Tuning a Nanobody Against an SRPBCC Family Protein

The target, an alphaproteobacterial SRPBCC family protein or possibly one domain of it: MTTIQKTVRINADIDSVWAKISDTAGISNLIGFLASSVQNGDTRTCTLDQGGELVEKIISVDPKLKRVMYSITKSPLNMEFHAASMQVNETENGSELVWTVDLLPPESVEHMEPMLAGACADMETTLAS

The starting nanobody: QVQLVETGGGLVQPGGSLKLSCAASGSDFGLYIYGWYRQAPGKQRELVATMFGGIPKISEDSVKGRFTISRDNAKNTVYLQMNSLKPEDTAVYYCNAVPITRSKEQYWGQGTQVTVSS

In silico complex, binder last:
Amino acid sequence: MTTIQKTVRINADIDSVWAKISDTAGISNLIGFLASSVQNGDTRTCTLDQGGELVEKIISVDPKLKRVMYSITKSPLNMEFHAASMQVNETENGSELVWTVDLLPPESVEHMEPMLAGACADMETTLAS
Amino acid sequence: QVQLVETGGGLVQPGGSLKLSCAASGSDFGLYIYGWYRQAPGKQRELVATMFGGIPKISEDSVKGRFTISRDNAKNTVYLQMNSLKPEDTAVYYCNAVPITRSKEQYWGQGTQVTVSS
């Protein structure tokens, strides 16, 4: 499997959630294992709490779709390919974030999935505040 | 709550090798950052290595090139391979786990003694 998909249910209105998701430079405010996030143009650099760095390209921020797409271009995992989308949807009782990650090689899934799960656990709270 | 049990310590001659194991149970293995710490007599506990998801890091300069951290997801176990052991590596080695979330709660094993001497 080369795709990871997580759905986060958020007790907040879609515009509030989108404001936080579309602020791509502020991602470290949403995810506890990110010590910092700095963005210059379309390049975002995140520092991990335990050390190490993710360099990411912000590919699109689409307010009509309420969707952000990005790619990790440099990381300790040395992935062959990575593309991710963060789709915000309205639900009956609030909002949801659908986070889809496509990556290669397939072995990278076991390394990336725990990071994504931890981020989603945090975002259940940080996107609702 | 994750529970951690270290094994694999013992007495070894200088230049020898040991492989420590940290078996995790009671919780989802993948939701924690694992670390190996050591505490020599009269010294503070120091971080040796971490396993953040699939990202290994050796944090102590004196063991770089000699120690390797790894994991086995099928066995819910994190390993510390220690090669070219020196008397100054003598310590109690502890496994540590911290959730991959905003939580700062730490979980510790009981430790395993490593003694490097002739």

The site combines target loops around Phe33, Gln50 and Leu77, the strand residue Leu48, and a helical surface from Glu110 to Thr126. The starting nanobody, our first working design, meets it mainly through CDR2 and CDR3. Replacements are always in the binder, and numbering is sequential along each chain rather than by an antibody scheme. All structures and binding effects here are computed predictions, not experimental findings.

What does p.Leu31Gln + p.Arg102Pro do, when Leu31 grazes target Ala117, and Arg102 rests on target Asp122 and Thr126 with a backbone hydrogen bond to the aspartate? The modelled interaction gets weaker. The variant cannot be placed reliably. Proline lacks an amide hydrogen and may disturb that bond, but either replacement could be responsible.

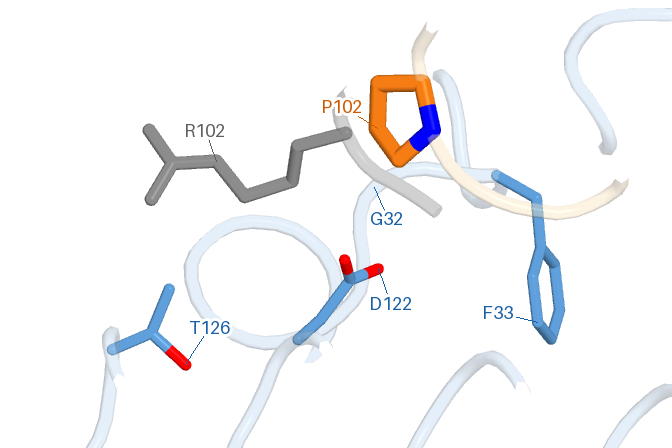
Binder p.Arg102Pro, with the old side chain gray, the new one orange, and target Gly32, Phe33, Asp122 and Thr126 blue. In every panel, a dashed line is a polar contact in that particular model; the discussion ignores those that don't recur across predictions.

How does p.Thr50Asn + p.Arg102Trp fare, changing the same arginine and a threonine that brushes target Gln50? The pair is predicted to be deleterious. No dependable binding geometry emerges, so contacts cannot explain the loss.

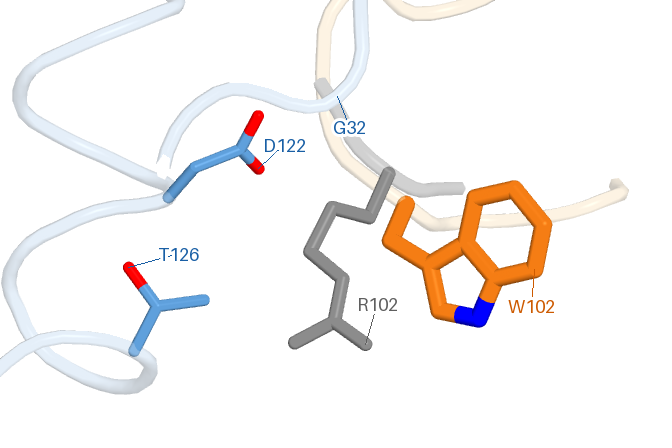
Binder p.Arg102Trp, laid onto the earlier design's pose, with target Gly32, Asp122 and Thr126.

What about p.Gly30Ser + p.Thr50Val + p.Arg102Lys, which revisits both positions and alters a glycine lightly touching target Pro114? This round is predicted to diminish binding, again with uncertain placement. Keeping a positive charge at binder position 102 is not enough in this combination.

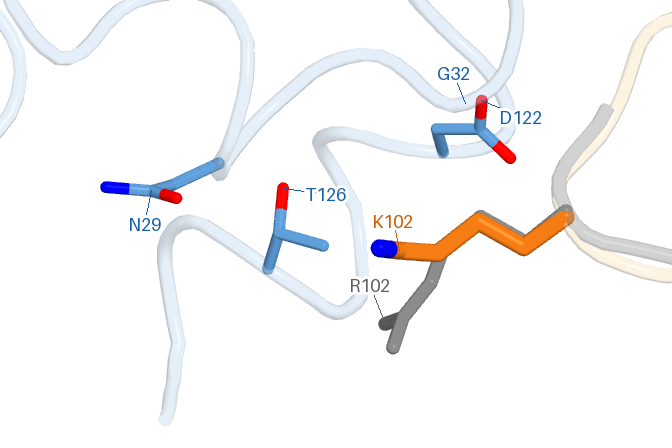
Binder p.Arg102Lys with target Asn29, Gly32, Asp122 and Thr126.

What follows from p.Gly30Asn + p.Gly54Ile, where Gly30 skims target Pro114 and Gly54 hardly reaches target Leu77 and His111? The modelled interaction gets stronger, and both replacements enter the working design. Each new side chain packs against those same neighbours, and binder Phe52 gains contact with target Met115. Filling space left by glycine probably helps, though neither replacement is tested alone.

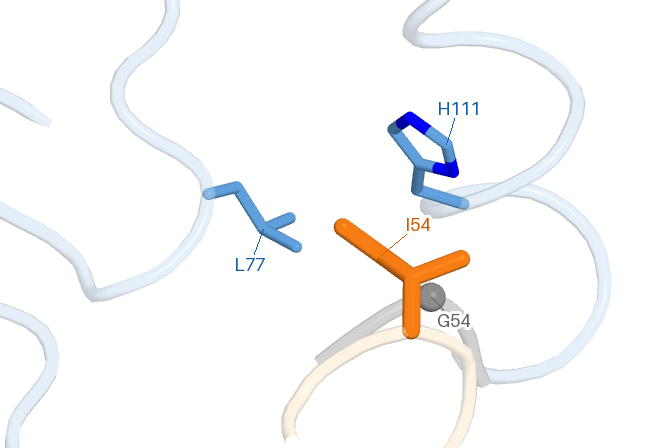
Binder p.Gly54Ile with target Leu77 and His111.

With Ile54 against target Leu77 and His111, and Arg102 against target Gly32, Asp122 and Thr126, what does p.Ile54Leu + p.Arg102His do? It is predicted to diminish binding sharply. The complex is too uncertain to interpret, although losing Arg102 is common to every setback so far.

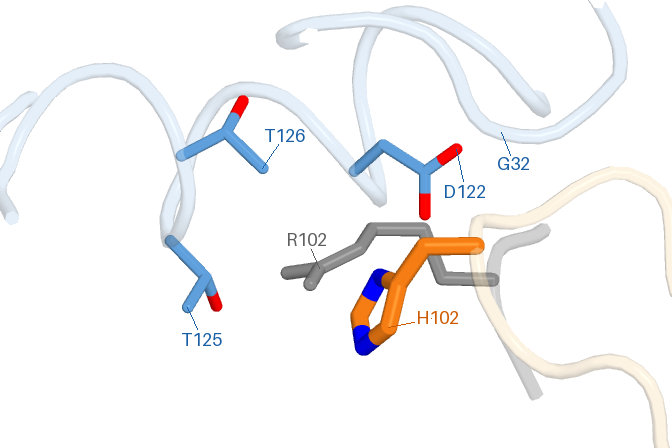
Binder p.Arg102His with target Gly32, Asp122, Thr125 and Thr126.

How does CDR2 respond to p.Thr50Tyr + p.Met51Thr + p.Phe52Ile? Beforehand, Thr50 hydrogen-bonds to target Gln50, Met51 has no consistent partner, and Phe52 lies against target Phe33, Leu48, Gln50 and Met115. The modelled interaction weakens. Losing the aromatic ring may matter, but without a trustworthy placement the cause stays open.

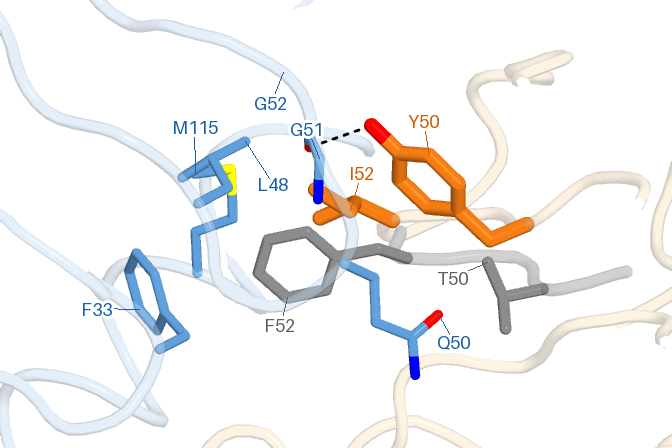
Binder p.Thr50Tyr + p.Phe52Ile with target Phe33, Leu48, Gln50 and Met115.

What happens with p.Leu31Met alone, at a CDR1 leucine that only grazes target Ala117? It is predicted to boost binding greatly and joins the working design. Met31 packs against target Pro114 and Ala117. Its longer, unbranched side chain probably reaches a nonpolar patch of helix that leucine fits less well.

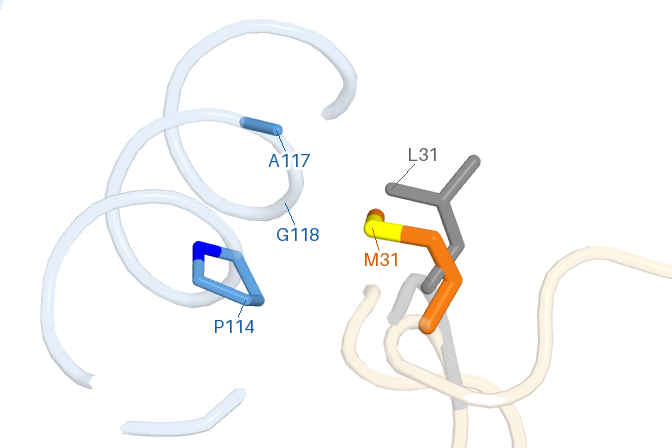
Binder p.Leu31Met with target Pro114, Ala117 and Gly118.

What comes of p.Gly53Leu + p.Lys57Thr + p.Val98Arg, given that Gly53 and Val98 make no lasting contact and Lys57 now just brushes target Gln50 and Gly51? The set is predicted to be beneficial, and all three are carried forward. Leu53 packs against target Pro114 and Met115, Thr57 hydrogen-bonds to the backbone of target Gln50, and Arg98 forms a salt bridge with target Asp49. Nonpolar burial and polar pairing could both contribute, in unknown shares.

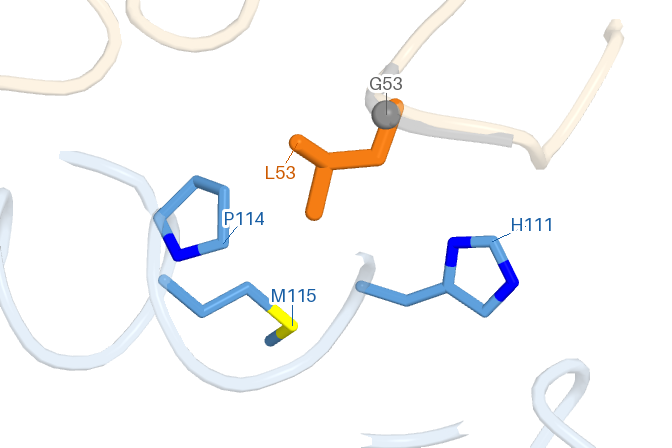
Binder p.Gly53Leu with target His111, Pro114 and Met115.

Where does p.Thr50Arg + p.Thr101Ala lead, with Thr50 resting on target Gln50 and Thr101 on target Gly118? The modelled interaction gets weaker. Both new residues keep those partners, but binder Arg102 loses its packing against target Asp122 and Thr126, suggesting an indirect disturbance of CDR3.

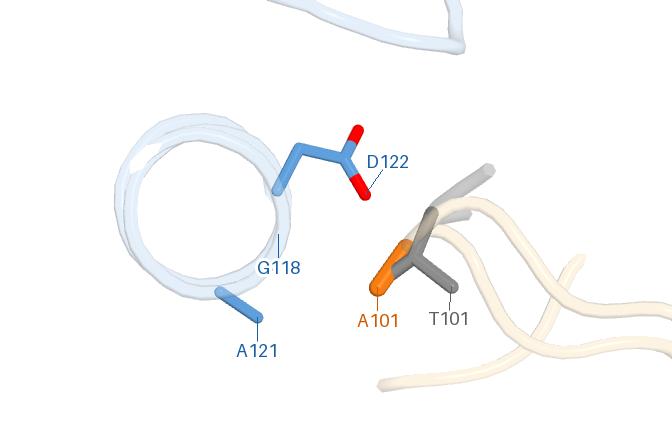
Binder p.Thr101Ala with target Gly118, Ala121 and Asp122.

What is the effect of p.Gln106Glu, at a CDR3 glutamine with no persistent target contact? It is predicted to be neutral, and the working design keeps Gln106. The glutamate also finds no partner, so its charge probably lies too far away to matter.

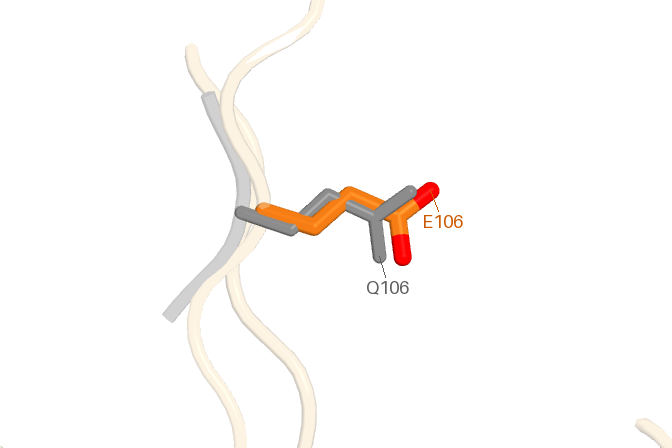
Binder p.Gln106Glu, with no target residue close enough to draw.

How does p.Phe52Thr fare, replacing a ring that sits against target Phe33, Leu48 and Met115? The modelled interaction becomes far weaker. Thr52 touches only target Gln50. Binder Ile54 trades target His111 for Pro76 and Met115, binder Ile55 leaves target Leu77, and binder Thr57 loses its hydrogen bond. The ring seems both to cover a hydrophobic patch and to position CDR2.

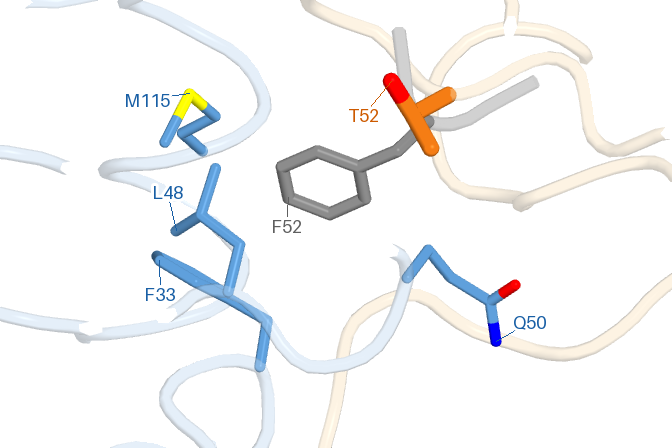
Binder p.Phe52Thr with target Phe33, Leu48, Gln50 and Met115.

And p.Phe52Gln, which exchanges the same ring for a longer polar side chain? It is predicted to be strongly deleterious. Gln52 hydrogen-bonds to the backbones of target Phe33 and Asp49 and packs against target Leu48 and Asp49, but leaves target Met115, while binder Ile55 again loses target Leu77. The new hydrogen bonds apparently cannot repay the lost hydrophobic packing.

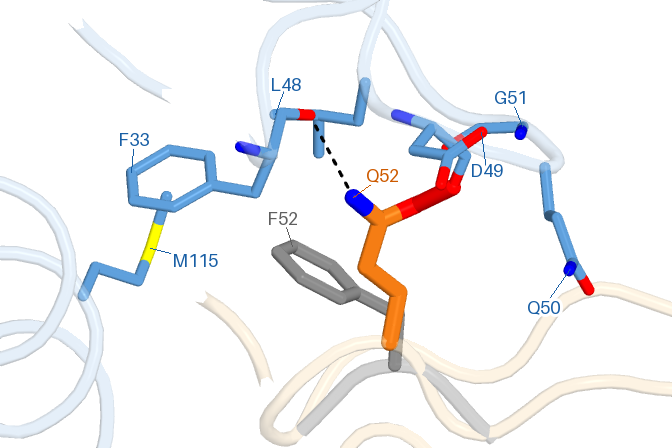
Binder p.Phe52Gln with target Phe33, Leu48, Asp49 and Met115.

What does p.Asn30Ala + p.Phe52Leu + p.Thr101Ile do, changing that ring along with the residues on target Pro114 and Gly118? Predicted binding diminishes steeply. Ala30 and Ile101 keep those contacts, but Leu52 reaches only target Leu48, and binder Arg102 stops packing against target Asp122 and Thr126. Leucine may be too small to span the patch, though the other replacements could share the blame.

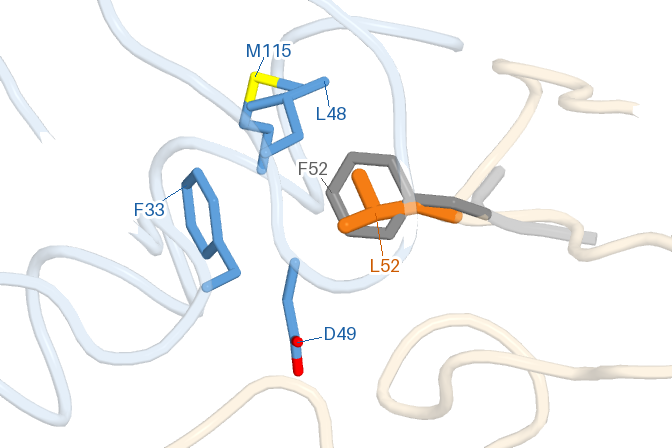
Binder p.Phe52Leu with target Phe33, Leu48, Asp49 and Met115.

What about p.Ile55Met + p.Ile100Leu, when Ile55 lies on target Pro76 and Leu77, and Ile100 on target Pro114 and Gly118? This pair is predicted to be deleterious. Met55 adds target Leu48, while Leu100 exchanges target Gly118 for Phe33. These contacts do not readily explain the decline.

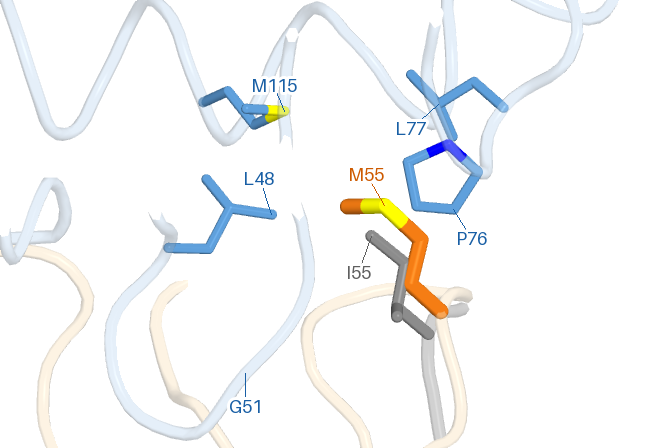
Binder p.Ile55Met with target Leu48, Pro76, Leu77 and Met115.

How does p.Phe52Tyr + p.Ile54Pro turn out, with Phe52 on target Phe33, Leu48 and Met115, and Ile54 on target Leu77 and His111? The modelled interaction gets much weaker. Tyr52 swaps target Met115 for Gln50, and Pro54 keeps both partners. Binder Leu53 loses target Pro114, and binder Thr57 loses its hydrogen bond. The added hydroxyl, the constrained proline or both may shift CDR2.

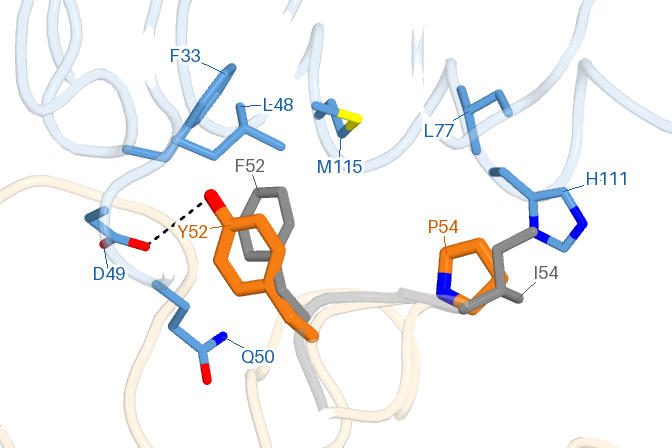
Binder p.Phe52Tyr + p.Ile54Pro with target Phe33, Leu48, Gln50, Leu77, His111 and Met115.

The best design overall carries p.Gly30Asn + p.Leu31Met + p.Gly53Leu + p.Gly54Ile + p.Lys57Thr + p.Val98Arg. It is predicted to bind far better than the start, with a confidently modelled interface.

Its sequence: QVQLVETGGGLVQPGGSLKLSCAASGSDFNMYIYGWYRQAPGKQRELVATMFLIIPTISEDSVKGRFTISRDNAKNTVYLQMNSLKPEDTAVYYCNARPITRSKEQYWGQGTQVTVSS

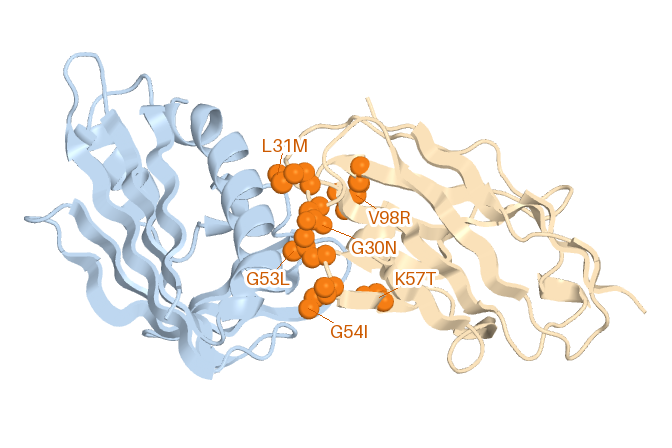
The whole final complex, with the target pale blue, the binder pale orange, and side chains that differ from the start as orange spheres.

Against this target, the predictions favor broad nonpolar coverage built around binder Phe52, which spans target Phe33, Leu48 and Met115. Flexible Met31 on target Pro114 and Ala117 is the one gain traced to a single replacement. The favored binder also places aliphatic Leu53, Ile54 and Ile55 between the target's Leu77 loop and helical surface, while its Asn30, Ile100 and Thr101 lie along that helix.

Around this core, the predictions favor matched polar partners: binder Thr57 with the backbone of target Gln50, binder Asn73 with target Glu110, binder Arg98 with target Asp49, and binder Arg102 with target Asp122. They argue most clearly against smaller polar residues at binder position 52, even ones that add hydrogen bonds. Every round that replaces binder Phe52, Thr50 or Arg102 lowers predicted binding, so all three are best retained, although the latter two are only ever changed alongside other positions.